Biochemist: The target is the Ig-like V-type domain of human CD166 antigen: WYTVNSAYGDTIIIPCRLDVPQNLMFGKWKYEKPDGSPVFIAFRSSTKKSVQYDDVPEYKDRLNLSENYTLSISNARISDEKRFVCMLVTEDN

The starting nanobody, numbered sequentially like the target, is: QLQLVESGGGLVQAGGSMRLSCAASRNIDNFEMGWHRQAPGKQRELVAKIIFTRPKYADSVKGRFTISRDNTKNTVYLQMNSLKVEDTAVYYCAAWDLMHDPEYWGQGTQVTVSS

Folding the sequences together gives this model.
Amino acid sequence: WYTVNSAYGDTIIIPCRLDVPQNLMFGKWKYEKPDGSPVFIAFRSSTKKSVQYDDVPEYKDRLNLSENYTLSISNARISDEKRFVCMLVTEDN
Amino acid sequence: QLQLVESGGGLVQAGGSMRLSCAASRNIDNFEMGWHRQAPGKQRELVAKIIFTRPKYADSVKGRFTISRDNTKNTVYLQMNSLKVEDTAVYYCAAWDLMHDPEYWGQGTQVTVSS
Repeated sequence: WYTVNSAYGDTIIIPCRLDVPQNLMFGKWKYEKPDGSPVFIAFRSSTKKSVQYDDVPEYKDRLNLSENYTLSISNARISDEKRFVCMLVTEDN
Repeated sequence: QLQLVESGGGLVQAGGSMRLSCAASRNIDNFEMGWHRQAPGKQRELVAKIIFTRPKYADSVKGRFTISRDNTKNTVYLQMNSLKVEDTAVYYCAAWDLMHDPEYWGQGTQVTVSS
């Protein structure tokens, strides 16, 4: 885990990894609510060209997931101070 | 939220073939799909799974069984050839939501291989 610092109103940029594995099948982002439950927010498969964003009203139109799985959150707010988790899944053979 | 319904099971003689189908209640593009089986007195075991276009098989069925999917029909298949008495089991369709993590299971279909 590491901390990303940003000014309010700016875009928060959160890299998943410096290098994305070549045998990647998909990747996704979530954050944890205060009660510990996950909220999934963005998904990208290596075989699809488009990103799928979950319908989370708090983040409507503020998210971007890049081809290297970097998550961007525009118009930073106090409520964006959360634990975000990137998950990359590769081939197992 | 995802319902899975298996079909195609029944009685077949050893050496025979059978095709199982699993109909999903909605789009399965971003699901890993699989077949598991449970013989009497044994634990449920993975038979085959497929993520996108990439299948994987248990050693006991490799070369005899083929998993495939038709995402336009929300359906997954298990083609079983060269059936053996030890393949007798209840076969379950399973799905793993790659986006949100929950697993879903069908009710199972009985396959009985007679000698």

Structural biologist: The structures and binding outcomes are all predictions, with no measurements behind them.

Biochemist: What does N30I/W96D/D101I do to the nanobody?

Structural biologist: The modelled interaction gets much weaker. In the starting template, N30 hydrogen-bonds to target Q52, and D101 forms a salt bridge with target K28. Isoleucine can do neither, but the variant has no reliable pose, and I can't separate the three mutations.

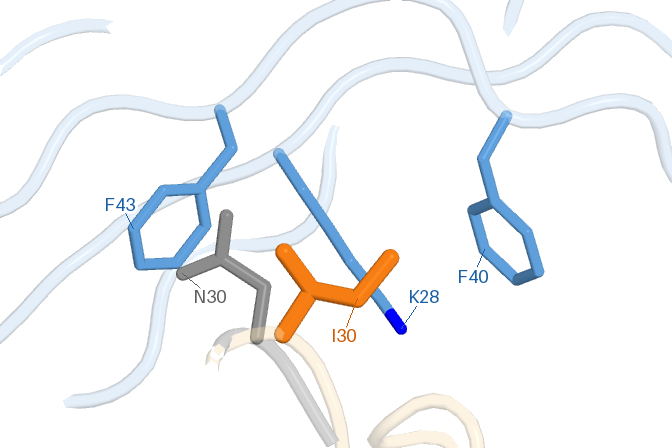
N30I near target K28, F40 and F43, with the old binder overlaid on the new pose (old side chain gray, new orange, target blue). Each close-up shows one of several predicted models, with close polar atoms joined by dashes; only those that persist from model to model count as bonds in the text.

Biochemist: And I51R/R54L/K56R, in CDR2?

Structural biologist: Again the predicted interaction is far weaker. The template's I51 rests against target M25 and F26, while its R54 pairs with target E91. Putting charge against a hydrophobic patch and removing a salt bridge could both hurt, though the new contacts are uncertain.

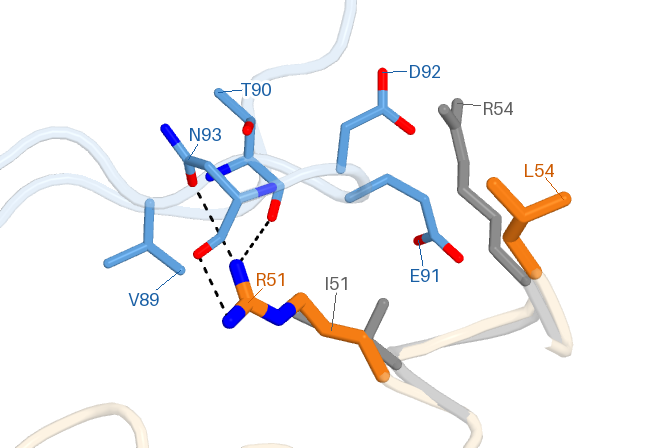
I51R and R54L near target V89 to N93, with the old binder overlaid on the new pose.

Biochemist: How about D29E/F52Y/M99F?

Structural biologist: Modelled binding weakens sharply. Originally, binder D29 pairs with target K48, F52 lies against target M25, F26 and S45, and M99 meets target F43 and Q52. All three grow, but without a dependable pose I can't assign blame.

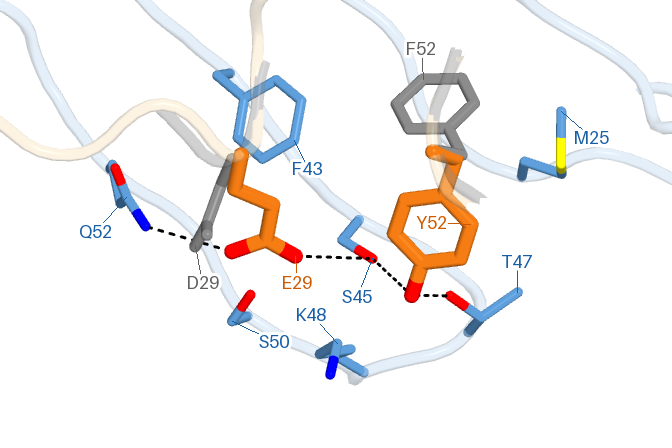
F52Y and D29E near target M25, S45 and K48, with the old binder overlaid on the new pose.

Biochemist: What about H100W alone, in CDR3?

Structural biologist: That greatly weakens the computed interaction. Histidine sits against target F40 and hydrogen-bonds to target D54. The larger indole may not fit while keeping that bond, although its placement is unresolved.

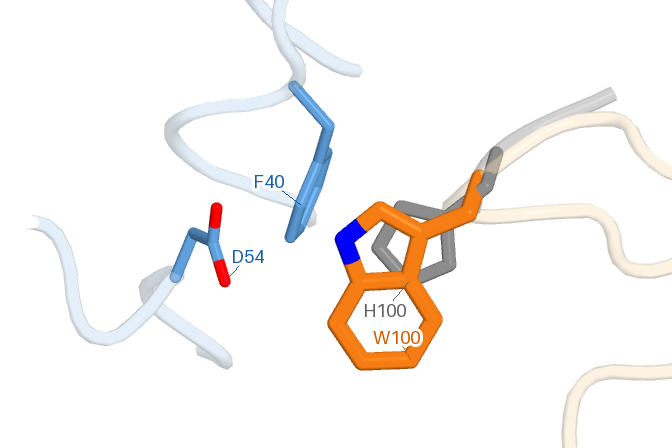
H100W with target F40 and D54.

Biochemist: What happens with D29Q/N30D/W96M?

Structural biologist: The modelled interaction gets weaker. Glutamine lacks the charge that paired with target K48, and aspartate puts a charge where N30 touched target F43. The binder's W96 only grazed target F26. With no trustworthy pose, the cause stays open.

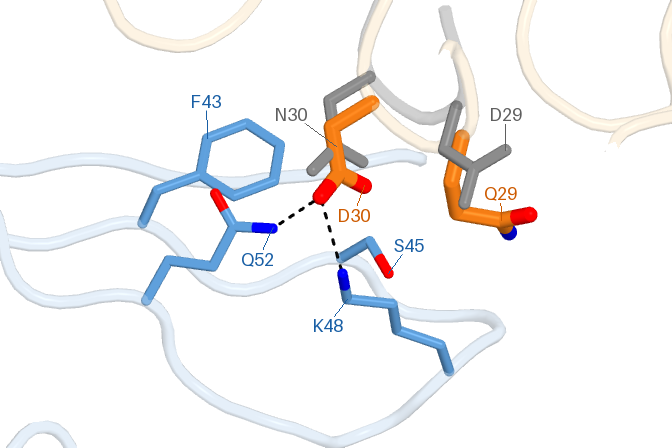
N30D and D29Q with target F43, S45, K48 and Q52.

Biochemist: And F52S?

Structural biologist: Predicted binding becomes much weaker. The new arrangement is uncertain, but serine is probably too small to replace the ring's packing against target M25 and F26.

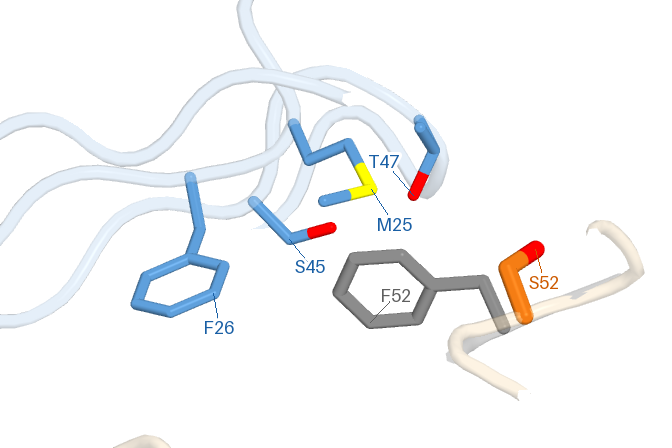
F52S with target M25, F26, S45 and T47.

Biochemist: What does F52Y do by itself?

Structural biologist: It strengthens the modelled interaction, and this variant becomes the template. Tyrosine keeps a ring against target M25, trades target F26 for T47 and K48, and hydrogen-bonds to target S45. A ring bearing a hydroxyl seems to suit this partly polar surface, even though binder D29 now touches target K48 without a salt bridge. The earlier setback with F52Y therefore presumably involved D29E, M99F or both.

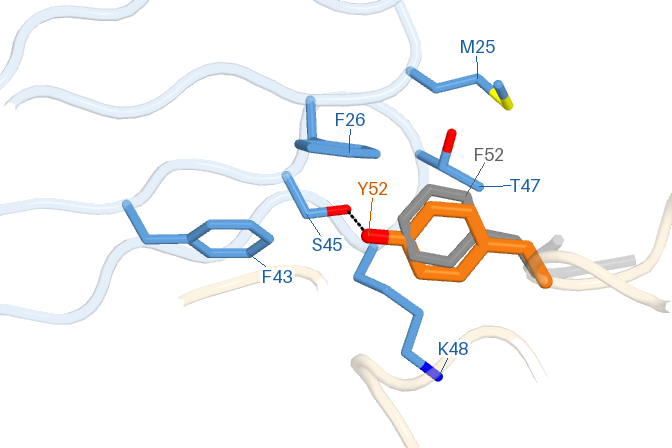
F52Y with target M25, F26, S45, T47 and K48.

Biochemist: How does H100R fare on that template?

Structural biologist: The computed interaction is far weaker. Histidine's packing on target F40 and its hydrogen bond to target D54 are at stake. Arginine could in principle pair with that aspartate, but no convincing pose emerges here.

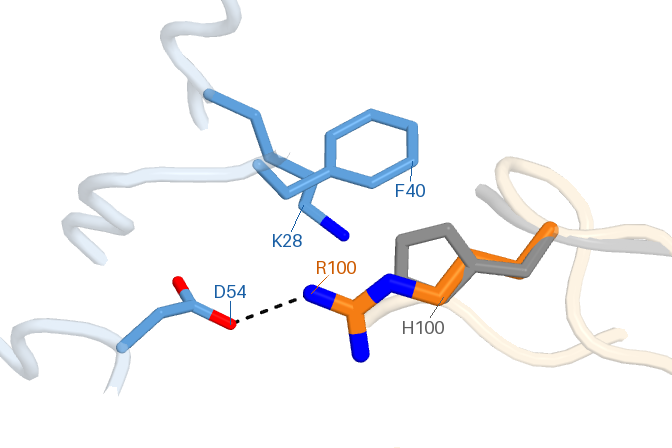
H100R near target K28, F40 and D54, with the old binder overlaid on the new pose.

Biochemist: And R54H/K56R/H100R?

Structural biologist: It comes out weaker than the template in the model. Binder R100 forms a salt bridge with target D54 but leaves target F40. Binder H54 touches target E91 without the former salt bridge, and R56 hydrogen-bonds to the backbone of target E91 and N93. The gains apparently don't cover the losses.

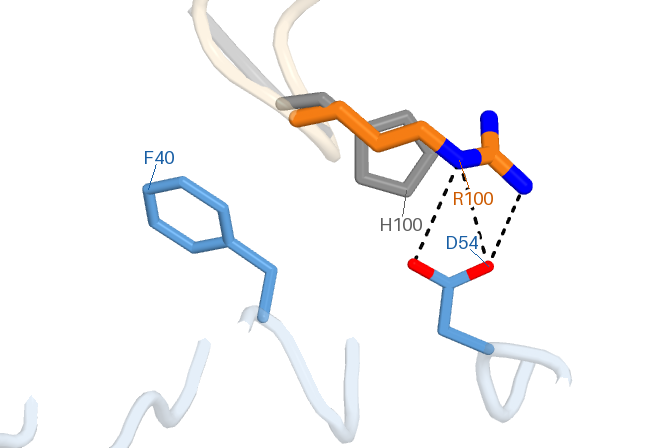
H100R with target F40 and D54.

Biochemist: What about M99W?

Structural biologist: The modelled interaction weakens. Tryptophan keeps methionine's contacts with target F43 and Q52, reaches target Y53 and hydrogen-bonds to target D54. However, binder D101 loses its salt bridge to target K28, so the extra bulk may cost more nearby than it gains.

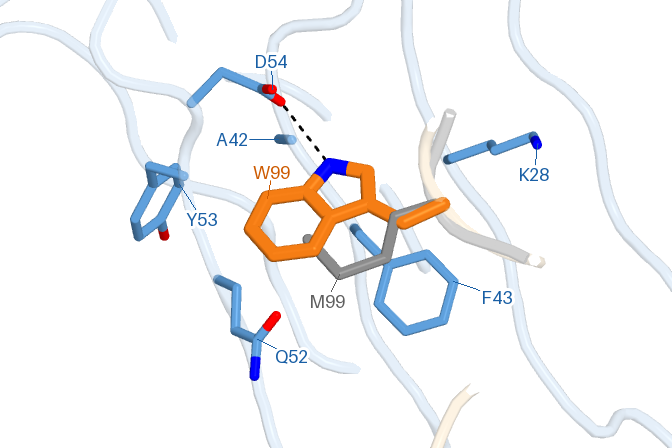
M99W with target K28, F43, Q52, Y53 and D54.

Biochemist: And M99Q?

Structural biologist: Predicted binding is weaker here too. Glutamine stays against target F43 and hydrogen-bonds to target D54, but no longer packs against target Q52, and binder Y52 loses contact with target M25. CDR1 gains polar contacts, which seemingly don't replace that packing.

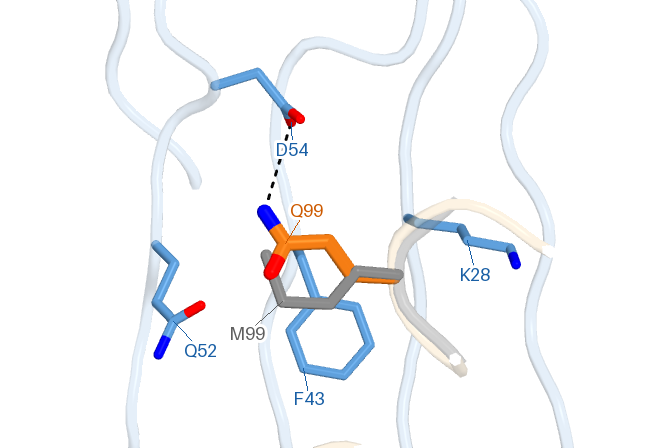
M99Q with target K28, F43, Q52 and D54.

Biochemist: What does D29L do in CDR1?

Structural biologist: It weakens the computed interaction. Aspartate lay against target K48, whereas leucine finds no consistent partner. Binder Y52 also loses its hydrogen bond to target S45 and its contacts with target M25 and T47, so the aspartate may help position the neighbouring loop.

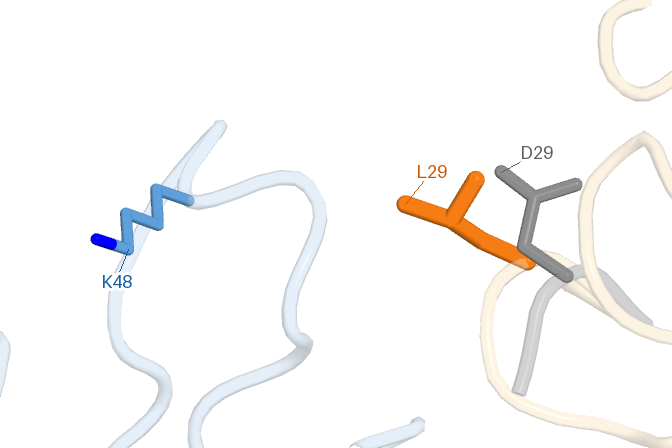
D29L with target K48.

Biochemist: How about R54L/K56R/M99F?

Structural biologist: The modelled interaction gets much weaker. Leucine touches target M25 and E91 but cannot form the salt bridge. Arginine bonds to the backbone of target E91, and phenylalanine adds target F40. Meanwhile, binder D29, N30 and Y52 lose their packing against target K48, F43 and M25, respectively. Those losses may matter, but no single mutation can be blamed.

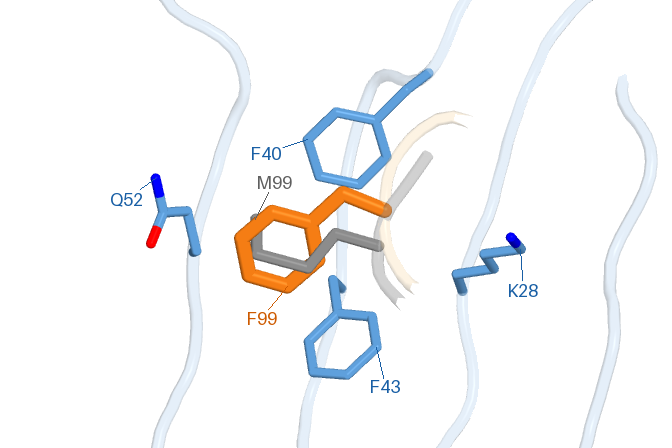
M99F with target K28, F40, F43 and Q52.

Biochemist: And Y52R?

Structural biologist: Predicted binding weakens greatly. A flexible, charged side chain probably can't reproduce tyrosine's fit against target M25 and S45, and target K48 might repel it. There is no reliable pose to check that against.

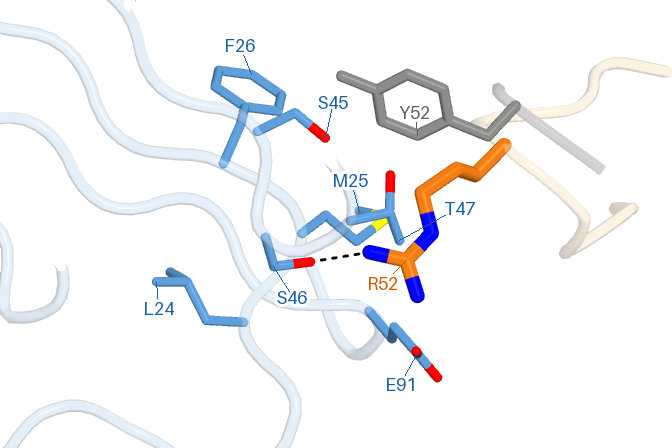
Y52R with target M25, F26, S45, T47 and E91.

Biochemist: What happens with R54H/K56R/P102R?

Structural biologist: The modelled interaction gets stronger, making this the new template. Binder H54 keeps contact with target E91 without the salt bridge, R56 only brushes target D92 and N93, and position 102 has no steady partner before or after. Those contacts don't explain the gain. Binder M99, however, gains packing against target A42 and D54 and a backbone hydrogen bond to target K28, so replacing proline may let CDR3 settle differently.

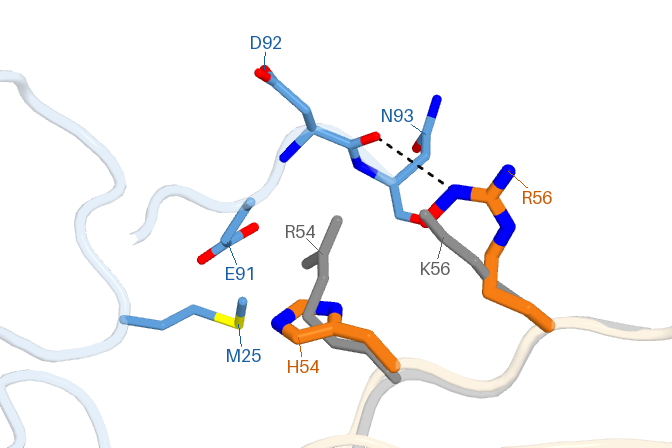
R54H and K56R with target M25, E91, D92 and N93.

Biochemist: What about the reversal R56K?

Structural biologist: Computed binding is essentially unchanged, so the template keeps R56. Lysine skims target E91 instead of D92 and N93, and binder H54 gains a hydrogen bond to that glutamate. K56R thus appears to contribute little to the preceding gain.

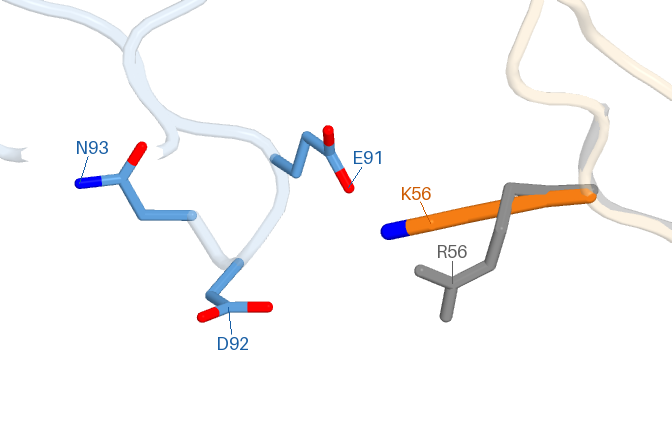
R56K with target E91, D92 and N93.

Biochemist: And H100R on this template?

Structural biologist: Here the modelled interaction grows stronger, and the mutation is kept. Arginine exchanges histidine's packing and hydrogen bond for a salt bridge with target D54, while binder M99 gains target Y53. This variant differs from the weaker R54H/K56R/H100R variant only by P102R, which suggests that position 102 influences whether the loop can use an arginine at 100.

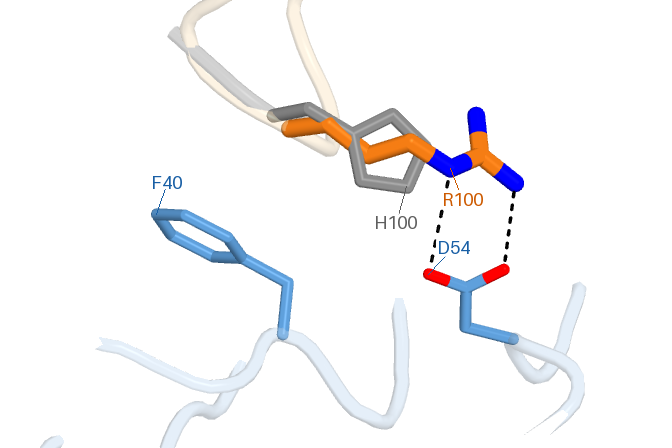
H100R with target F40 and D54.

Biochemist: Which design is best overall?

Structural biologist: The one carrying F52Y/R54H/K56R/H100R/P102R. Its predicted interaction is much stronger than the starting design's, with moderate confidence in the interface. Its sequence is: QLQLVESGGGLVQAGGSMRLSCAASRNIDNFEMGWHRQAPGKQRELVAKIIYTHPRYADSVKGRFTISRDNTKNTVYLQMNSLKVEDTAVYYCAAWDLMRDREYWGQGTQVTVSS

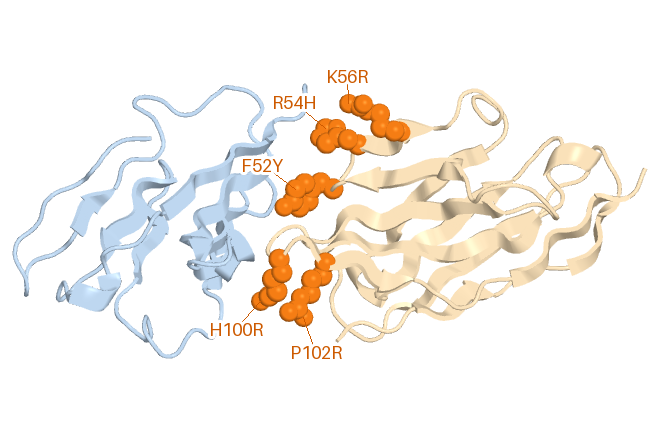
The final complex, with the target pale blue, the binder pale orange and the mutated side chains as orange spheres.

Biochemist: So what does this target want from a binder?

Structural biologist: The predictions favor a hydrophobic centre flanked by matched charges. Binder I51 and L98 cover target M25, F26 and F43, and binder N30 also touches F43. Tyrosine suits binder position 52, combining packing with a hydrogen bond to target S45, while flexible methionine suits 99. Around them, binder D29 and D101 pair with target K48 and K28. Arginine at 100 pairs with target D54, but is favored only in the variant that also carries P102R. Position 56 accepts lysine or arginine.

The models disfavor serine or arginine at binder position 52, leucine at 29, tryptophan or glutamine at 99, and tryptophan at 100. They also caution against adding contacts at one position at the expense of established ones nearby.